Scientist: The site on isochorismatase family protein YecD mixes methionine, prolines and alanines with histidine and a few charged residues. How does a binder cover the nonpolar parts while accommodating the polar ones?

The target sequence is: MKTALLVIDVQMALAHEDATGAVRSCPEAADNIGRLLDEFRTKGDKVIHVHHHGLDPEDPFHVDAPGAAVQPFAAPRGDEAVIIKHVSSAFAGTSLEADLRAENIERVVICGATANHCAESAARSASSLGFEMVYASDAVWAYEAIGPDGVSHSAEQIHSVTLANLHGEFGAVHSTDTILNA

The starting minibinder, 68 residues long, is: SSDEEDEKEKKRLTRKIKAEKGFIELYKAQVEALGGANEEELMAAFQDFWRNTLAKIAKMEARLAALQ

Predicted starting complex, target first:
Amino acid sequence: MKTALLVIDVQMALAHEDATGAVRSCPEAADNIGRLLDEFRTKGDKVIHVHHHGLDPEDPFHVDAPGAAVQPFAAPRGDEAVIIKHVSSAFAGTSLEADLRAENIERVVICGATANHCAESAARSASSLGFEMVYASDAVWAYEAIGPDGVSHSAEQIHSVTLANLHGEFGAVHSTDTILNA
Amino acid sequence: SSDEEDEKEKKRLTRKIKAEKGFIELYKAQVEALGGANEEELMAAFQDFWRNTLAKIAKMEARLAALQ
């Protein structure tokens, strides 16, 4: 089955959050994204990078902000496509669906950030559009969140619940090791 | 007033300059942590990021100086 790797929002704004002390899940995600990139590049399989550009000039992801730059470990290489998005879903308002279908891609492997926002939005959109969705459980990360009741939810809890919500209903949730050994 | 607008702009520029300088150091640290396997490509990407960021800082510093 023809498969593409989608690398979602691995940008410097999130590296800055980490450096300023934001509590996140999955410290191994960068290494695992690198392993997925190496495998897809070695096999000659499709790699597509998705970068978020926020529209508010004060958004850390705004195109003119230093946070919009890709994190070095996930830098695009060669002719790997880069899709720019302005909303949560990588498919909304972009050429991503058309690009995947033009290449006869039937399966997408999703990695990047955040596990419960843009990466999840891509996963749900891909599944709804009829792609076979594989969510790389240890190649995504989340941050802690405060609910509308003021209750704090740990990054690990947010991550775990995201995986539970996606698994089965929207596609397969697999570790990087499982994906690489498939 | 124009004085009030100038003070807001000075504060905005000062925050942005500090942020840009911080991102240079963060990017550099990430490149150094990756090490030698792709050293030439990573250094080229860092030099591009460095050059672009310094150009943005220079523009903002010139603008800040003009608000004296």

Colleague: We can compare variants of the binder, each against the reference, meaning the best design so far. The structures and binding outcomes are all computational predictions, and none comes from an assay.

Scientist: Is binding to the target diminished in the Phe23Tyr variant?

Colleague: No, it is predicted to be undiminished. Phe23, on the binder's first helix, lies against target Met12, His16, Pro66 and Gly67. Tyrosine keeps these contacts and adds target Ala13, while binder Gln30 loses target Met12. The hydroxyl seems tolerated without benefit, so the start remains the reference.

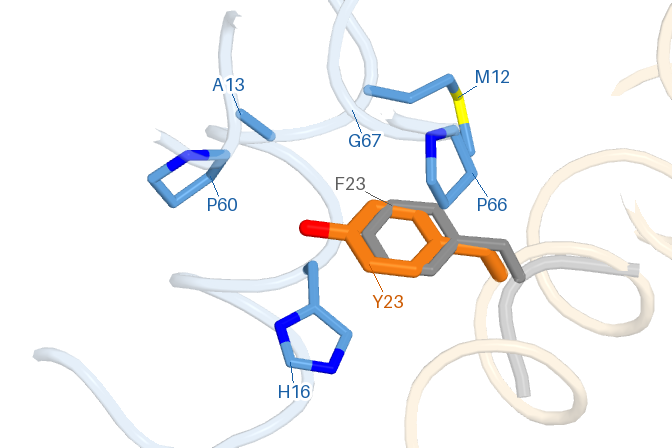
Phe23Tyr, with the old side chain in gray, the new in orange, and target residues including Met12, Ala13, His16 and Pro66 in blue. Dashes in these pictures mark polar contacts in a single prediction; the discussion ignores those that don't recur across predictions.

Scientist: Does binding survive Gln30Val intact?

Colleague: No, predicted binding weakens sharply. Gln30, also on the first helix, rests against target Met12 and Pro72. Valine is shorter and less favorable in a helix, but this variant has no reliable bound structure, so the cause is unclear.

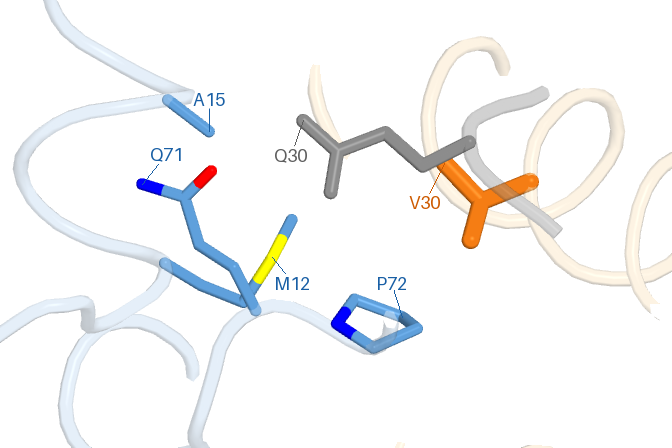
Gln30Val beside target Met12, Ala15, Gln71 and Pro72.

Scientist: What would you expect from Glu20Lys, Phe23Asn and Leu42Phe together?

Colleague: Expect much weaker binding, with no convincing complex. In the reference, binder Glu20 meets target Pro66, and Leu42 on the second helix grazes target Pro72. Trading the Phe23 ring for a small polar amide plausibly uncovers nonpolar surface, though the charge reversal or the added bulk could also contribute.

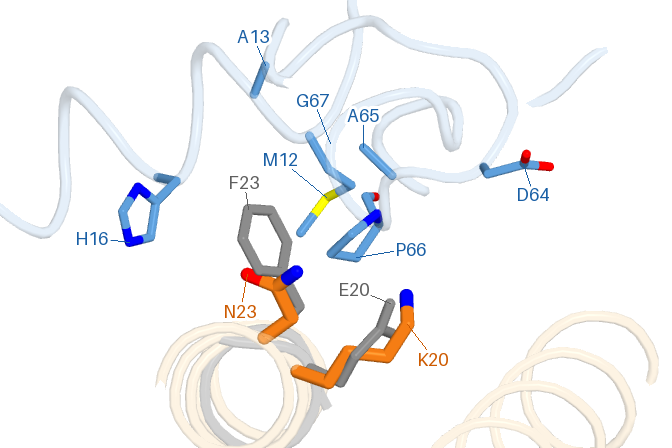
Phe23Asn and Glu20Lys, overlaid on the reference pose, near target Met12, His16, Asp64 and Pro66.

Scientist: Rank Gly22Glu against the reference: which binds more strongly?

Colleague: The variant is predicted to be stronger and becomes the reference. Gly22, in the first helix, has no steady target contact, and glutamate only brushes target His16. So light a touch explains little. Replacing flexible glycine may also steady the helix that presents the binding residues.

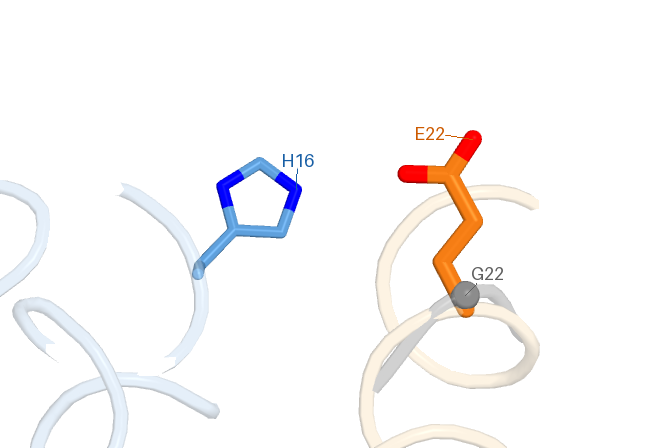
Gly22Glu beside target His16.

Scientist: Is binding diminished with Phe23Tyr, Leu26Val and Leu34Ala?

Colleague: No, it is computed to be about the same, and the reference stays. Along the first helix, Tyr23 again adds target Ala13, the shorter Val26 loses target His16, and Ala34 gives up target Pro72 and Phe73. Binder Phe49 gains target Pro66, while binder Gln30 loses target Met12. Gains and losses may be cancelling.

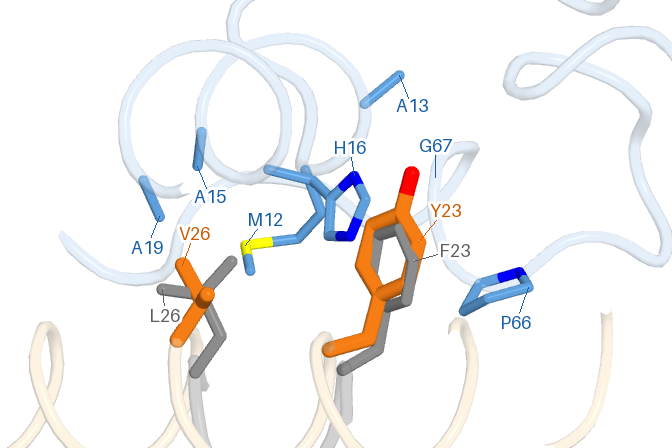
Phe23Tyr and Leu26Val among target Met12, Ala15, His16, Ala19 and Pro66.

Scientist: Does binding survive Arg15Met, Phe23Arg and Leu42Met intact?

Colleague: No, modelled binding is far weaker, and the binder cannot be placed reliably. Binder Arg15 and Leu42 only skim target Glu58 and Pro72, respectively. A charged arginine on the largely nonpolar patch under Phe23 is therefore the likeliest cause, although it is not isolated.

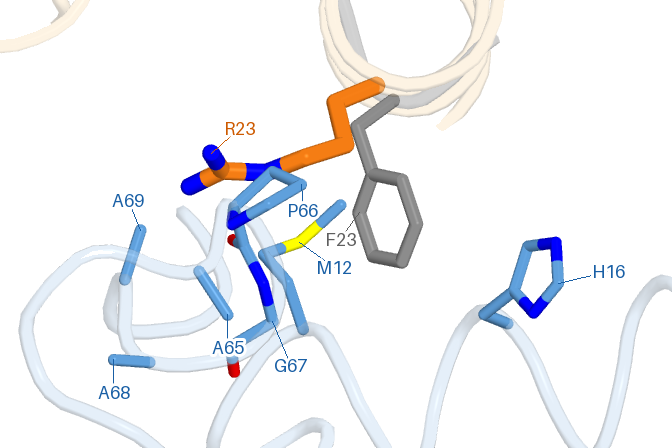
Phe23Arg, overlaid on the reference pose, near target Met12, His16, Pro66 and Gly67.

Scientist: What would you expect from Phe23Met alone?

Colleague: Expect weaker binding, most likely. Methionine keeps target Met12, His16 and Pro66 but misses Gly67, and binder Gln30 loses target Met12. Being nonpolar seems insufficient here: a flat, rigid ring probably covers this surface better than a flexible chain.

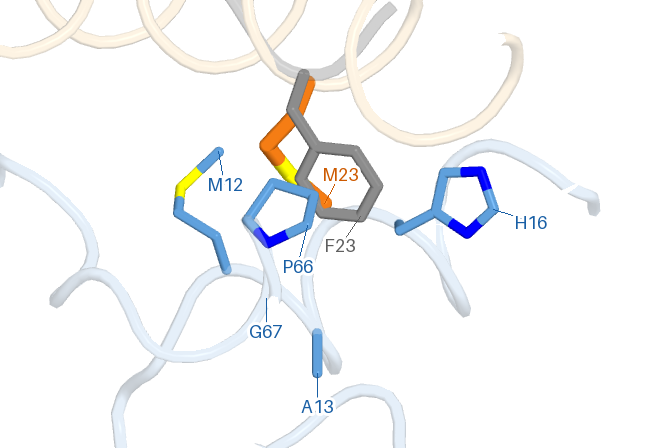
Phe23Met beside target Met12, Ala13, His16, Pro66 and Gly67.

Scientist: Rank Gln30Asn with Glu39Lys against the reference: which is stronger?

Colleague: The reference is predicted to bind more strongly. Its Gln30 touches target Met12 and Pro72 and hydrogen-bonds to target Gln71. Asparagine, one methylene shorter, keeps only Pro72, and a new salt bridge from binder Lys16 to target Glu58 does not compensate. Position 39, on the second helix, has no steady contact either way, which points tentatively to position 30.

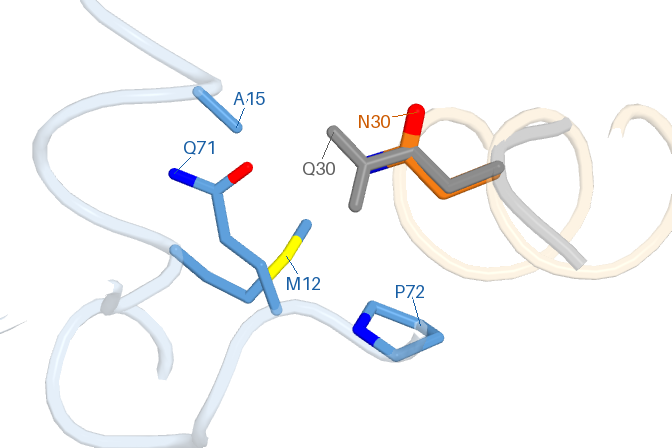
Gln30Asn beside target Met12, Ala15, Gln71 and Pro72.

Scientist: Is binding diminished in the variant with Tyr27Thr and Glu39Lys?

Colleague: Yes, predicted binding is greatly diminished, with no dependable bound arrangement. Tyr27, on the first helix, spans target Met12 and Pro72, a reach that small, branched threonine probably cannot match. Since binder Glu39 has no steady contact to lose, the missing ring is the main suspect.

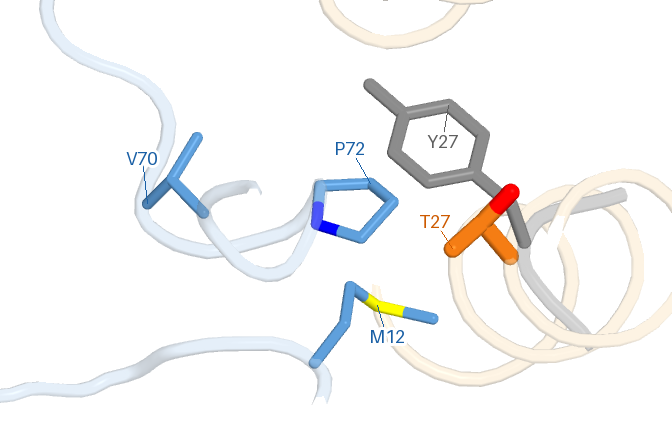
Tyr27Thr, overlaid on the reference pose, near target Met12, Val70 and Pro72.

Scientist: Does binding survive Phe23Trp and Glu39Trp intact?

Colleague: No, it is computed to weaken severely, and the complex is uncertain. Tryptophan's double ring may be too large for the space between target Met12, His16 and Pro66, which accepts phenylalanine or tyrosine. An effect of the second tryptophan cannot be excluded.

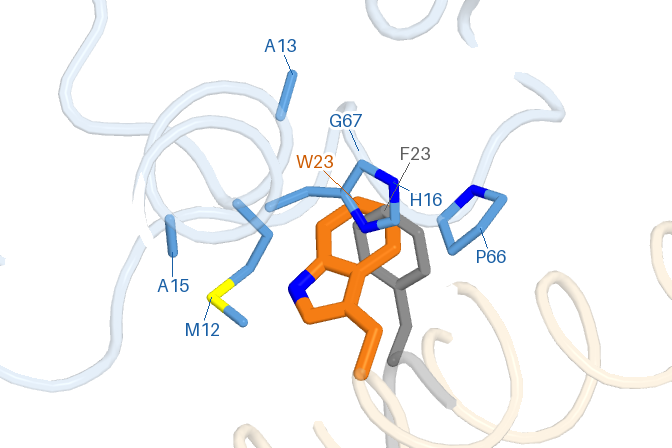
Phe23Trp among target Met12, Ala13, His16, Pro66 and Gly67.

Scientist: What would you expect from Leu26Tyr, Tyr27Pro and Gln30Leu?

Colleague: Expect far weaker binding, without a trustworthy structure. The three original residues cover a stretch that includes target Met12, His16 and Pro72. Proline removes a ring and tends to break helices, leucine cannot make glutamine's hydrogen bond to target Gln71, and tyrosine adds bulk. Their effects cannot be separated.

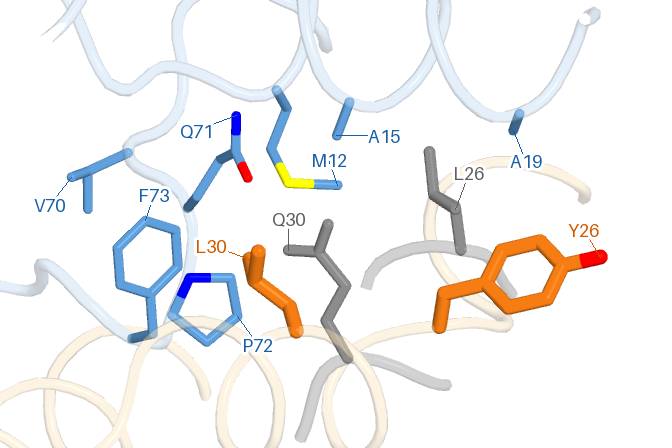
Leu26Tyr and Gln30Leu, overlaid on the reference pose, near target Met12, Ala15, Ala19, Gln71 and Pro72.

Scientist: How does Glu39Lys with Glu41Asp rank against the reference?

Colleague: They look equivalent in the predictions, so neither substitution is kept. On the second helix, Glu41 lies against target Arg77, and the shorter aspartate loses that contact at no evident cost. Binder Lys39 again has no steady partner, which suggests that the earlier losses involving it come from the accompanying substitutions.

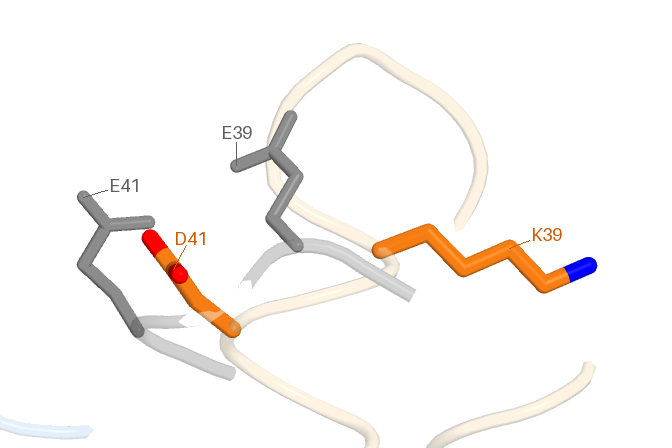
Glu41Asp and Glu39Lys, with the old binder overlaid on the new pose and no target residue close enough to draw.

Scientist: Is binding diminished with Gln30Val and Leu42Asn?

Colleague: No, predicted binding is greatly enhanced, and this becomes the reference. Val30 keeps target Pro72 but loses Met12 and the Gln71 hydrogen bond. Asn42 lightly touches target Phe73 as well as Pro72. Binder Ala45 gains target Pro72, while binder Leu26 loses target Ala19.

These contacts hardly explain so large a gain. Gln30Val alone fares badly in the starting design, so context evidently matters. Asn42 may let the second helix settle differently, but binder Glu22 is also present now.

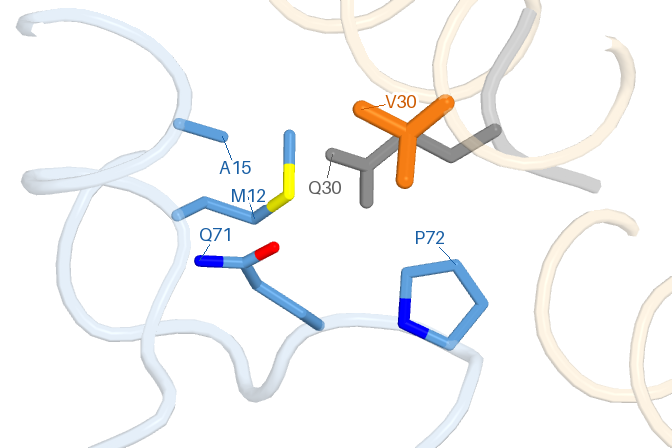
Gln30Val with target Met12, Ala15, Gln71 and Pro72.

Scientist: Does binding survive Glu20Tyr, Phe23Tyr and Val30Gln intact?

Colleague: Yes, and it is predicted to improve, so all three carry forward. Tyr20 keeps the contact with target Pro66, Tyr23 adds target Ala13, and Gln30 restores the hydrogen bond to target Gln71. Binder Arg12 and Lys16 replace Arg15 in salt bridges to target Glu58, and binder Glu22 hydrogen-bonds to target His16, although binder Leu26 loses target Met12 and Ala15. Aromatic rings often stack well on proline, which may favor Tyr20, but no single substitution can take the credit.

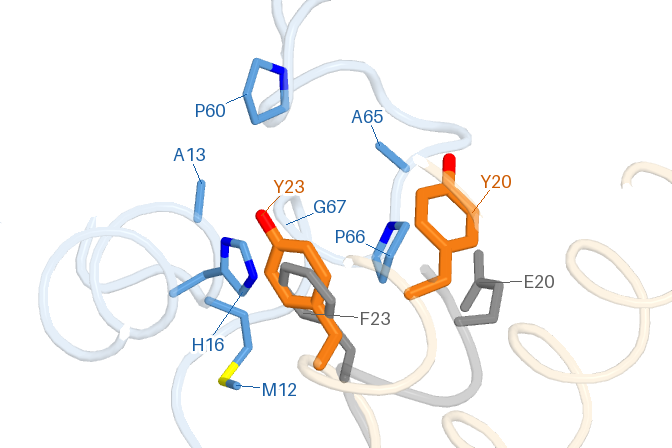
Phe23Tyr and Glu20Tyr among target Met12, Ala13, His16, Pro60 and Pro66.

Scientist: What would you expect from Lys16Arg?

Colleague: Expect roughly unchanged binding. At this first-helix position, either residue forms a salt bridge with target Glu58, so the two positive side chains seem interchangeable. The reference keeps lysine.

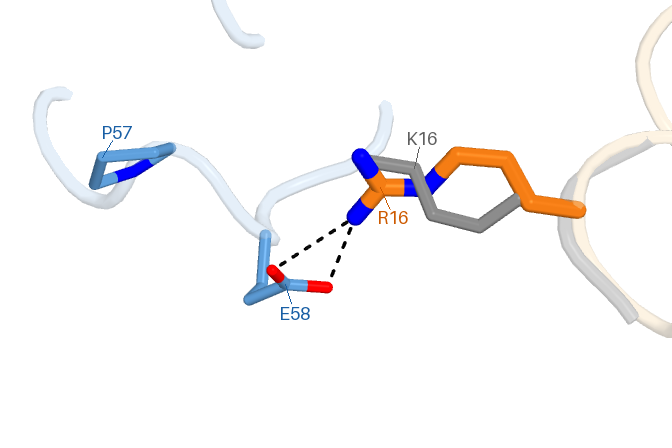
Lys16Arg beside target Pro57 and Glu58.

Scientist: Which design ranks best overall?

Colleague: The one that differs from the start by Glu20Tyr, Gly22Glu, Phe23Tyr and Leu42Asn. Its interface is modelled with confidence, and it is predicted to bind far better than the start.

Its sequence is: SSDEEDEKEKKRLTRKIKAYKEYIELYKAQVEALGGANEEENMAAFQDFWRNTLAKIAKMEARLAALQ

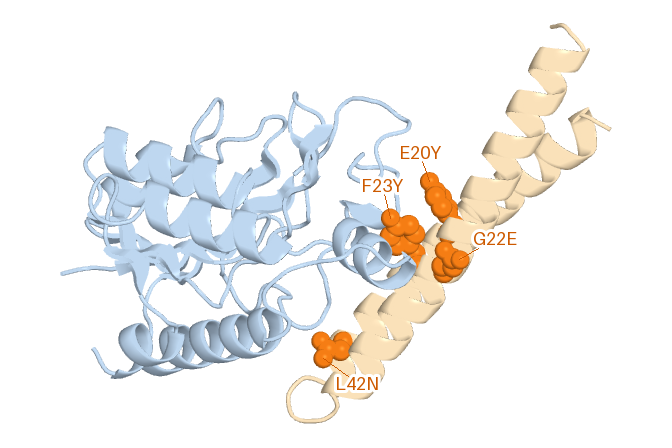
The whole final complex, with the target pale blue, the binder pale orange and the side chains that differ from the start as orange spheres.

Scientist: So what does this target want from a binder?

Colleague: The predictions favor a first helix that lays rings across target Met12, Pro66 and Pro72: phenylalanine or tyrosine at binder position 23, and tyrosine at 27. Binder Tyr20, Leu26, Val31 and Leu34 extend that cover, though smaller residues at 26 and 34 are tolerated alongside Tyr23. Glutamate is favored over glycine at 22. At 30, glutamine reaches target Gln71, while valine does well only in the company of binder Glu22 and Asn42.

Around this core, the best model pairs positive residues at binder positions 12 and 16 with target Glu58. On the second helix, Glu41 and Asn42 make polar contacts with target Arg77, Phe49 covers target Pro66 and Ala69, and Lys56 hydrogen-bonds to the backbone of target Asp64.

The predictions disfavor methionine at binder position 23. Less certainly, because the evidence comes from combined substitutions, they argue against asparagine, arginine or tryptophan there, threonine or proline at 27, and asparagine at 30.